# Side-chain swaps in a nanobody against a bacterial antibiotic biosynthesis monooxygenase

The starting design is a 115-residue nanobody modelled against the strands and adjoining loops of a bacterial antibiotic biosynthesis monooxygenase.

Target: MTGAAPARFYLSGRLLCASSDEAEIVARHLTEHICLSRAESGCLSFEVTQEGDPLVWRVEECFTDRAAFELHQTRARASDWGRATSAIARVYESWEAQAEDPGAEISG

Starting design: EVQLVESGGGLVQAGESLRLSCAASGSDISNYEVGWYRQPPGKQREGVAAILFSGLRIYAESVKGRFAISKANAKNTVYLQMNSLRPEDTAVYYCKVSDSLGDYWGQGTQVTVSS

This is the structural model for those sequences.
């Protein structure tokens, strides 16, 4: 019983394509992957954005808890996305963390 | 290539505050994910706080409410305000900046909190 926002499961990082062929595979499957991921009840946010380098995608995801993330991983691994992109390198970090309350601010 | 220099560490008593700074050079860090990590004696490095690509600030549960991460883009500097310090906060603190292709780490600054 706490007065703070509950801890969430955050994942951030990069999907790193080795070639333009891998980048095409990502681009071909990405829209459906995002749609299905955002439809999961435990998915709070799901962002995948191609960087200036077309071989690099930035990933930022938030789930209600670790269990929700693990359910997401199971579904994604078994999907067309999972099969098509399984060989593509990923550099991710995950955190069980709390977000800062609104209103905290430091200007530069 | 980004170079990071931490400062602001030291020896303090439990309950006191410190502010860590991480000055970046070689690249503008305004759009990068930034974070603070710590390595307690004899343990693996662990995440403390981060500002994600979206701008969202997140904290490890053990420091939420006591620590505050910020970034002053005009000074190309990341800060960690550490309040209500405890002996278990004793560690070498590292800042990290992540661009599109890789991570950059500072050399670390020692924080020691005595009871």
């Amino acid at each position: 019983m706490t007065g703070a926002a509950p801890a969430r499961f955050y994942l951030s990082g990069r999907l790193l394509c080795a070639s333009s062929d891998e980048a095409e595979i990502v681009a071909r499957h990405l829209t459906e992957h995002i749609c299905l991921s955002r439809a999961e009840s435990g998915c709070l946010s799901f962002e995948v954005t191609q960087e200036g380098d077309p071989l690099v995608w930035r990933v930022e995801e938030c789930f209600t808890d670790r269990a929700a993330f693990e359910l997401h991983q199971t579904r994604a691994r078994a999907s067309d996305w999972g099969r098509a992109t399984s060989a593509i390198a990923r550099v991710y970090e995950s955190w069980e963390a709390q977000a800062e309350d609104p209103g905290a601010e430091i200007s530069g | 290539e980004v170079q990071l220099v931490e400062s602001g560490g030291g020896l303090v008593q439990a309950g006191e505050s410190l502010r860590l700074s991480c000055a970046a050079s070689g690249s503008d860090i305004s759009n990068y994910e930034v974070g603070w990590y710590r390595q307690p004696p004899g343990k693996q490095r662990e995440g403390v706080a981060a500002i994600l690509f979206s701008g969202l600030r997140i904290y490890a549960e053990s420091v939420k409410g006591r620590f505050a991460i910020s970034k002053a883009n005009a000074k190309n500097t990341v800060y960690l305000q550490m309040n209500s310090l405890r002996p278990e906060d004793t560690a070498v603190y590292y800042c990290k900046v992540s661009d599109s292709l890789g991570d950059y780490w500072g050399q670390g600054t020692q924080v020691t909190v005595s009871s």

Numbering runs sequentially along each chain, not by an antibody scheme. The binder's CDR2 lies along the target's 98–100 stretch, pairing backbone with backbone, and also reaches target Y10, R58, E60 and W95. CDR3 meets target R14, E51 and E93, while E33 in CDR1 and Y37 in the framework also sit by target E93.

All structures and changes in binding described here are computed, not measured. Each mutant is built on and compared with the template, the best design so far, which is initially the starting design.

## 1. L56A

Due to L56A, the predicted interaction is severely undermined. Binder L56, in CDR2, rests against target Y10 and A99, and the mutant has no reliable pose. Alanine is probably too short to cover this nonpolar patch.

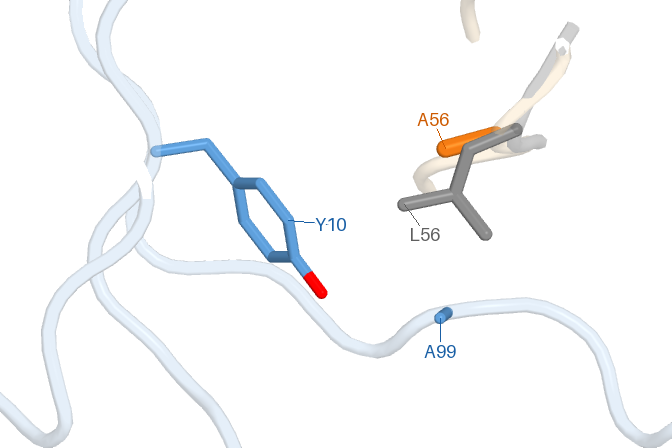
L56A is overlaid on the template's pose beside target Y10 and A99, with the old side chain gray, the new one orange and target residues blue. Throughout, dashed lines are the polar contacts of just the one model drawn; the text counts only contacts that most of the models share.

## 2. L56Q

L56Q is evaluated for its effect on binding, and the prediction is strongly unfavorable. Glutamine restores length but offers a polar amide to target Y10 and A99. The mutant cannot be placed with confidence, which suggests that reach alone is insufficient.

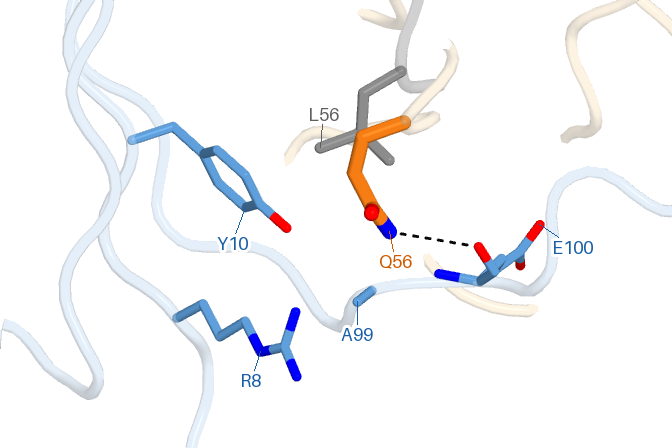
L56Q is shown with target R8, Y10, A99 and E100.

## 3. I58M

For I58M, predicted binding is far lower. Binder I58, also in CDR2, nestles among target Y10, W95, A97 and A99. Methionine yields no dependable pose; although hydrophobic, its flexible, unbranched chain may fill this space poorly.

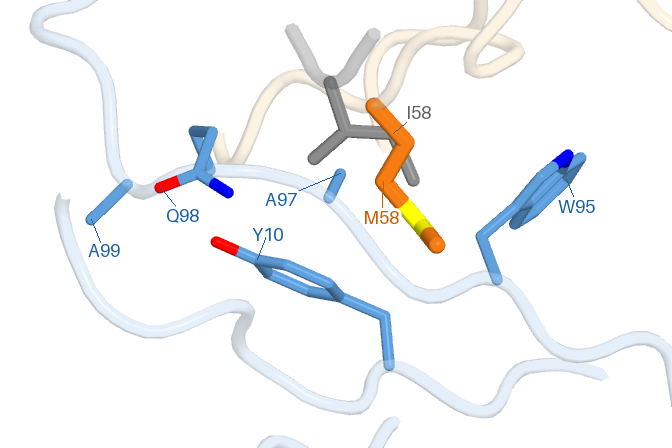
I58M is shown with target Y10, W95, A97 and A99.

## 4. I58L

The I58L mutant brings no real gain or loss in predicted binding. Leucine touches the same target residues as isoleucine, so either branched hydrocarbon seems to serve. Nearby, binder F53 trades its backbone hydrogen bond to target E60 for packing. The template keeps isoleucine.

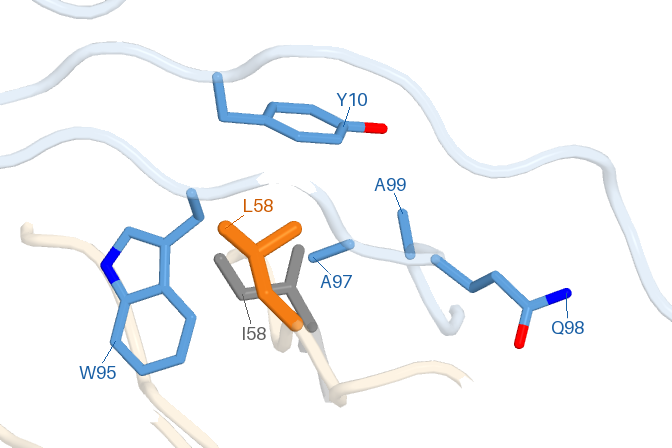
I58L is shown among target Y10, W95, A97 and A99.

## 5. L56Y

With L56Y, the modelled binder appears to hold the target far less tightly, and its pose is uncertain. The ring may be too bulky for the space at target Y10 and A99. Taken with alanine and glutamine, this points to a medium-sized, nonpolar side chain.

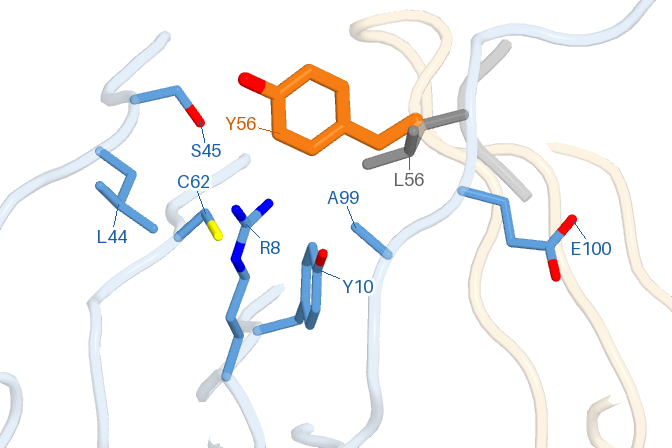
L56Y is shown with target R8, Y10, A99 and E100 among its neighbors.

## 6. F53W

Due to F53W, the predicted interaction is reinforced. Binder F53, in CDR2, lies against target R58 and hydrogen-bonds through its backbone to target E60. Tryptophan retains both and extends to target G13 and R14. Its broader ring plausibly suits a surface of long arginine side chains and an exposed glycine. This mutant becomes the template.

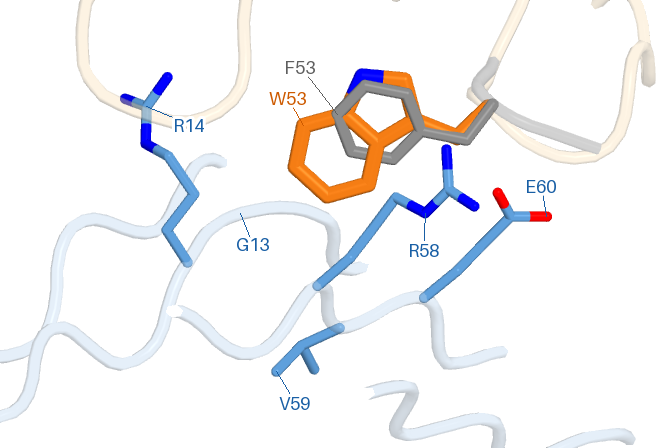
F53W is shown with target G13, R14, R58 and E60.

## 7. Y59K

Y59K is assessed next, and the computed verdict is unfavorable. The backbone pairing of this CDR2 position with target Q98 survives, and lysine replaces tyrosine's hydrogen bond to target E100 with a salt bridge. The ring may provide better packing than lysine does. Binder E33 also comes close to the like-charged target E60, a possible further cost.

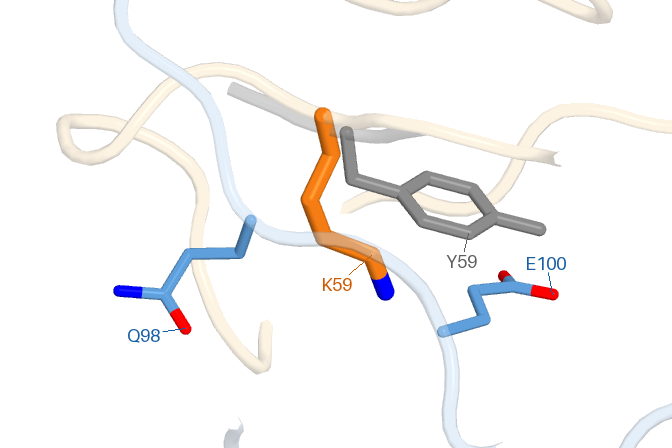
Y59K is shown with target Q98 and E100.

## 8. I58M with W53 present

For I58M on the tryptophan-bearing template, predicted binding is again far lower, with no trustworthy pose. The larger ring at binder position 53 does not appear to compensate for disturbing the cluster around target Y10 and W95.

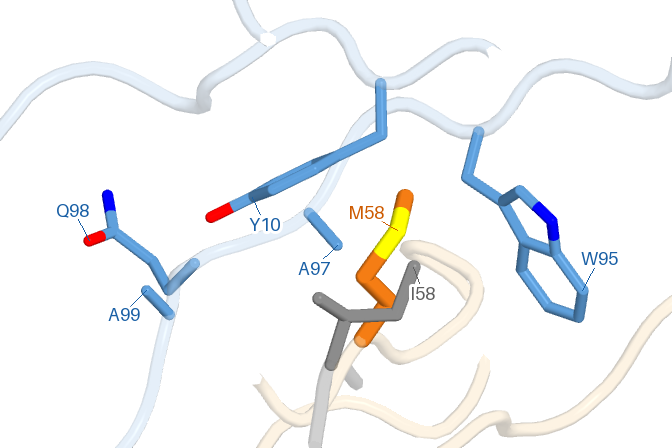
I58M is shown beside target Y10, W95, A97 and A99.

## 9. W53R/S54N/D103E

The W53R/S54N/D103E mutant is predicted to bind far worse and is dropped. In the template, binder W53 covers target G13, R14 and R58, binder S54 hydrogen-bonds to target E60, and binder D103 in CDR3 forms a salt bridge with target R14. The mutant has no settled pose. An arginine among target arginines could be repelled, but no single swap can be blamed.

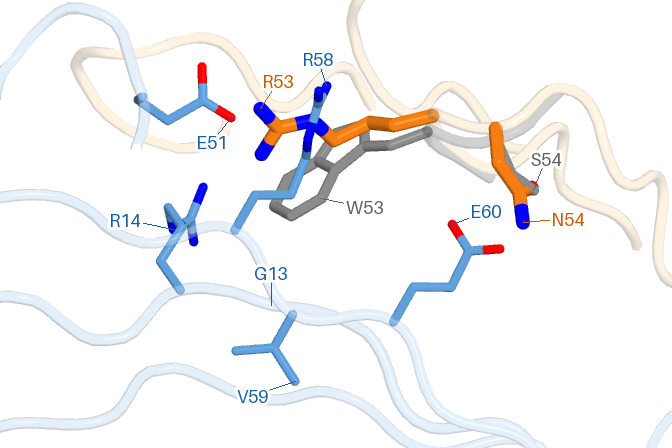
W53R/S54N is overlaid on the template's pose near target G13, R14, R58 and E60.

## 10. S100K

With S100K, the binder is expected to bind much less tightly. Binder S100, in CDR3, hydrogen-bonds to target E51, whereas lysine merely leans against that glutamate and forms no salt bridge. Its positive charge may be unwelcome near target R14 and R58. New packing between binder L101 and target D53 does not make up the loss.

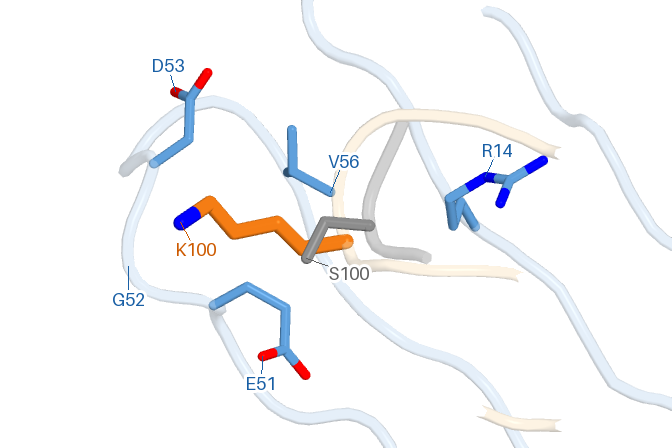
S100K is shown with target R14, E51, G52, D53 and V56.

## 11. I58N

Due to I58N, the modelled interaction is badly undermined, and no convincing pose emerges. Asparagine resembles the tolerated leucine in shape but is polar. Burying its amide against target Y10, W95, A97 and A99 probably costs hydrogen bonds to water with little in return.

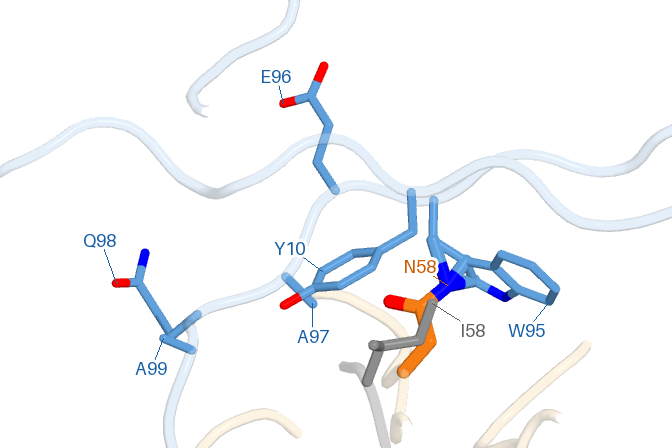
I58N is shown with target Y10, W95, A97 and A99.

## 12. W53L

W53L is evaluated, and the predicted effect on binding is strongly unfavorable. The mutant lacks a well-defined pose. Leucine is hydrophobic but has no flat face to lay over target G13, R14 and R58. The order of tryptophan, then phenylalanine, then leucine suggests that aromatic area matters here.

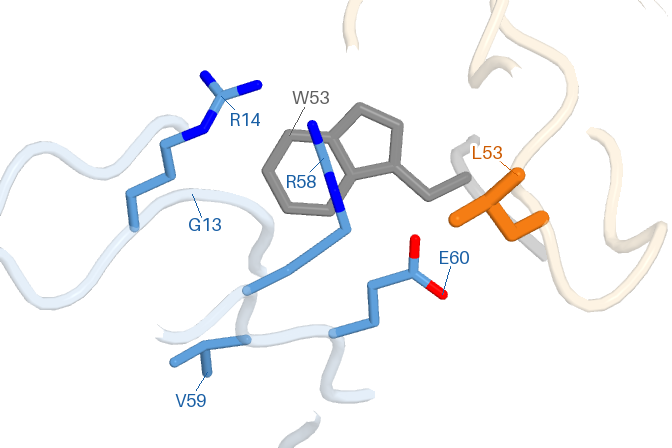
W53L is shown with target G13, R14, R58 and E60.

## 13. R57T

For R57T, predicted binding is lower. Arginine and threonine at this CDR2 position both pair with the backbone of target E100 and pack against that residue, so the contacts do not explain the decline. Losing a positive charge beside the glutamate is one possibility.

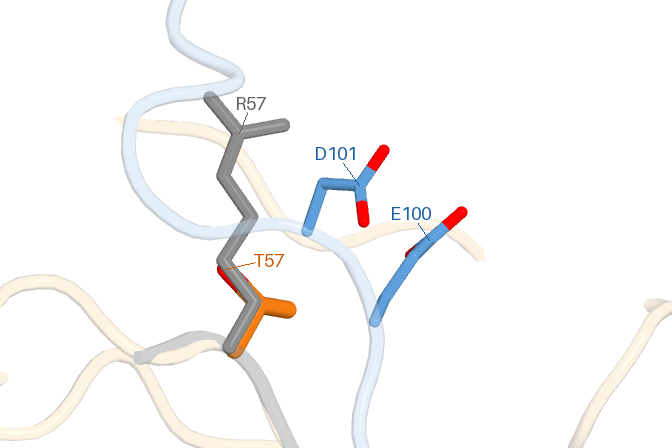
R57T is shown with target E100 and D101.

## 14. D103W

The D103W mutant is set aside, with far weaker binding predicted. The salt bridge to target R14 disappears, and tryptophan lies against target V91 and E93 instead. Binder W53 also loses contact with target G13 and R14, so the aspartate may help hold that arginine where the ring can use it.

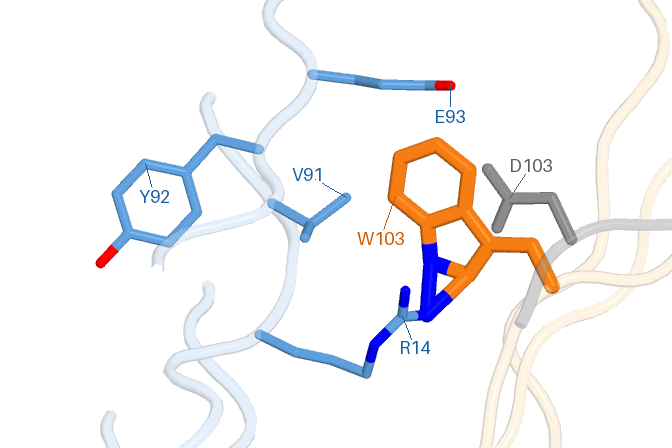
D103W is shown with target R14, V91, Y92 and E93.

## 15. S100D

With S100D, the modelled binder appears to grip the target more tightly. Serine's hydrogen bond to target E51 gives way to a salt bridge with target R58, packing on target V56 and hydrogen bonds to the backbone of target G52 and D53. Binder N31 gains a backbone hydrogen bond to target R58. Given the lysine result, this site seems to prefer negative charge despite the acidic residues nearby. The swap joins W53 in the template.

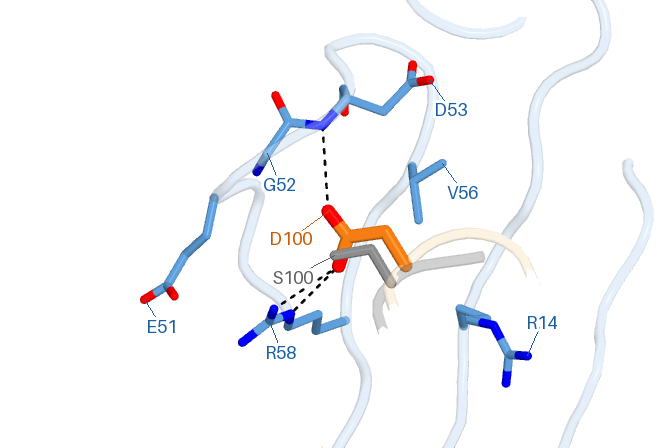
S100D is shown with target E51, G52, D53, V56 and R58.

## 16. S54N/G55H/D99W

Due to S54N/G55H/D99W, the predicted interaction is greatly weakened, leaving no reliable pose. In the template, binder S54 bonds to target E60, binder G55 has no steady contact, and binder D99 bonds through its backbone to target R14. Every swap adds bulk and could crowd the interface or distort a loop, but their effects cannot be separated.

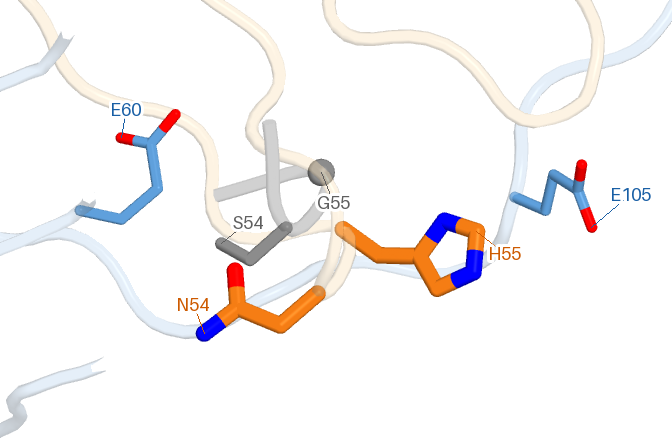
S54N/G55H is shown with target E60 and E105.

## 17. E33K/D99G/L101Y

E33K/D99G/L101Y is evaluated as a set, and the prediction is favorable. At binder position 33, lysine keeps the hydrogen bond to target S12 and turns a like-charge encounter with target E93 into a salt bridge. Binder G99 preserves the backbone bond to target R14. Where binder L101 only grazes the target, tyrosine packs against and hydrogen-bonds to target D53. Binder W53 also gains packing on target E60. The credit cannot be apportioned, and all three swaps enter the template.

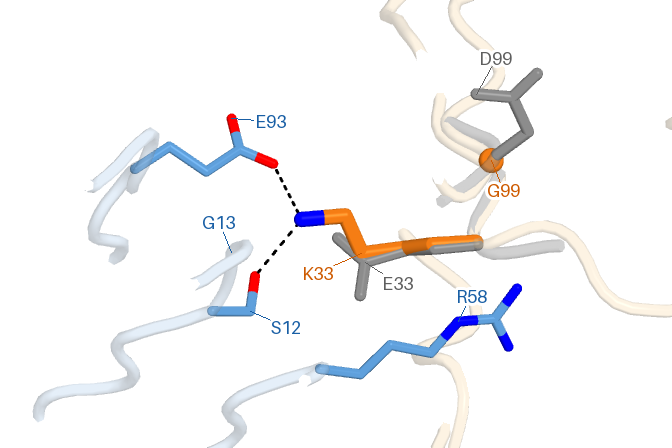
E33K/D99G is shown with target S12, G13, R58 and E93.

## 18. S54Y

For S54Y, predicted binding is much lower. Tyrosine keeps the backbone bond to target E60 and adds hydrogen bonds to target T49 and E51, but serine's side-chain bond to E60 is lost. Binder W53 also stops packing on target G13 and R14. The new contacts seem to come at the expense of a better existing fit.

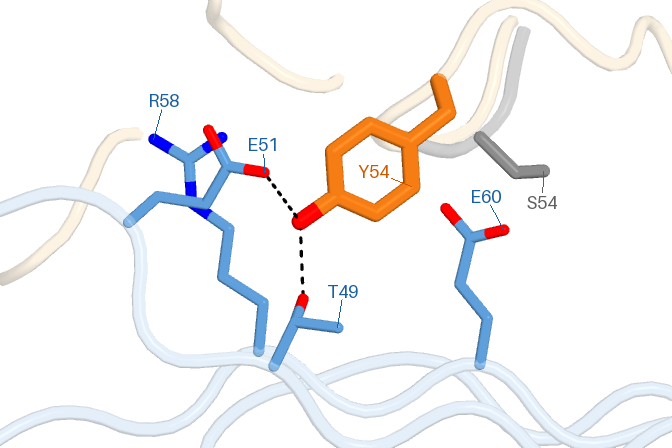
S54Y is shown with target T49, E51, R58 and E60.

## 19. G99N

The G99N mutant neither gains nor loses appreciably in predicted binding, and the template keeps glycine. Like aspartate and glycine, asparagine bonds to target R14 through its backbone, which may explain why the swap matters so little.

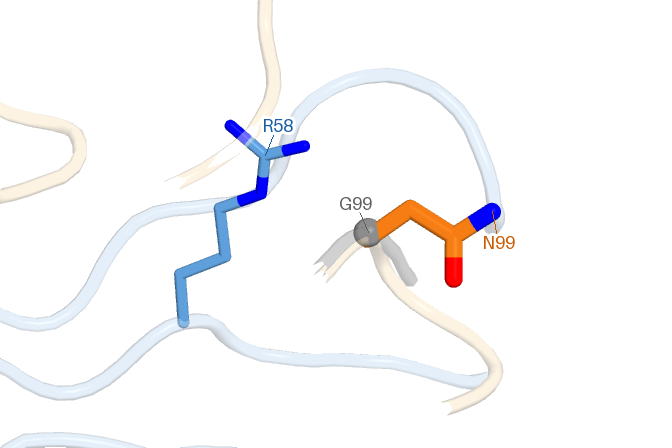
G99N is shown with target R58.

## The resulting design

The best design carries E33K/F53W/D99G/S100D/L101Y. It is predicted to bind far better than the starting design, with a confidently modelled interface.

Final design: EVQLVESGGGLVQAGESLRLSCAASGSDISNYKVGWYRQPPGKQREGVAAILWSGLRIYAESVKGRFAISKANAKNTVYLQMNSLRPEDTAVYYCKVSGDYGDYWGQGTQVTVSS

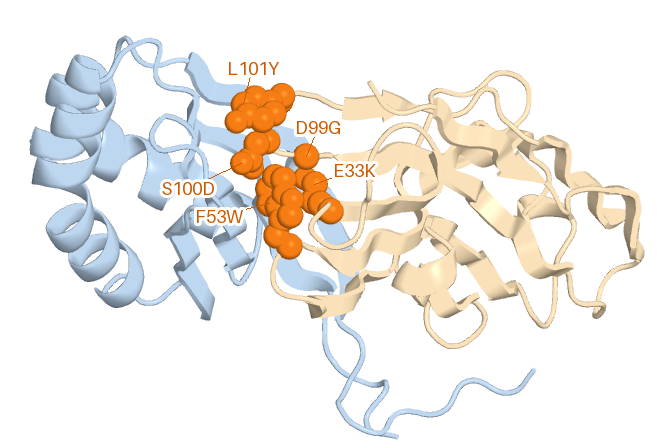
The whole final complex is shown with the target pale blue, the binder pale orange and the side chains that differ from the start as orange spheres.

## What the target wants from a binder

The predictions favor branched hydrocarbons over the target's Y10, W95, A97 and A99 patch: leucine at binder position 56, and isoleucine or leucine at 58. They favor a broad aromatic ring at binder position 53, over target G13, R14 and R58, with a small serine at 54 bonding to target E60. Binder R57 and Y59, which pair with the target's backbone at E100 and Q98, both fare better than their tested replacements.

In CDR3, the predictions favor aspartates at binder positions 100 and 103, facing target R58 and R14. Binder position 99 acts through its backbone and accepts glycine or asparagine. Binder K33 opposite target E93 and binder Y101 against target D53 fit chemically, but are supported only as part of a combined change.

The predictions argue against shrinking, enlarging or polarizing binder position 56, methionine or asparagine at 58, leucine at 53, lysine at 100, and bulky rings at 54 or 103. In these models, a new contact is no advantage if it disturbs a better-fitting one.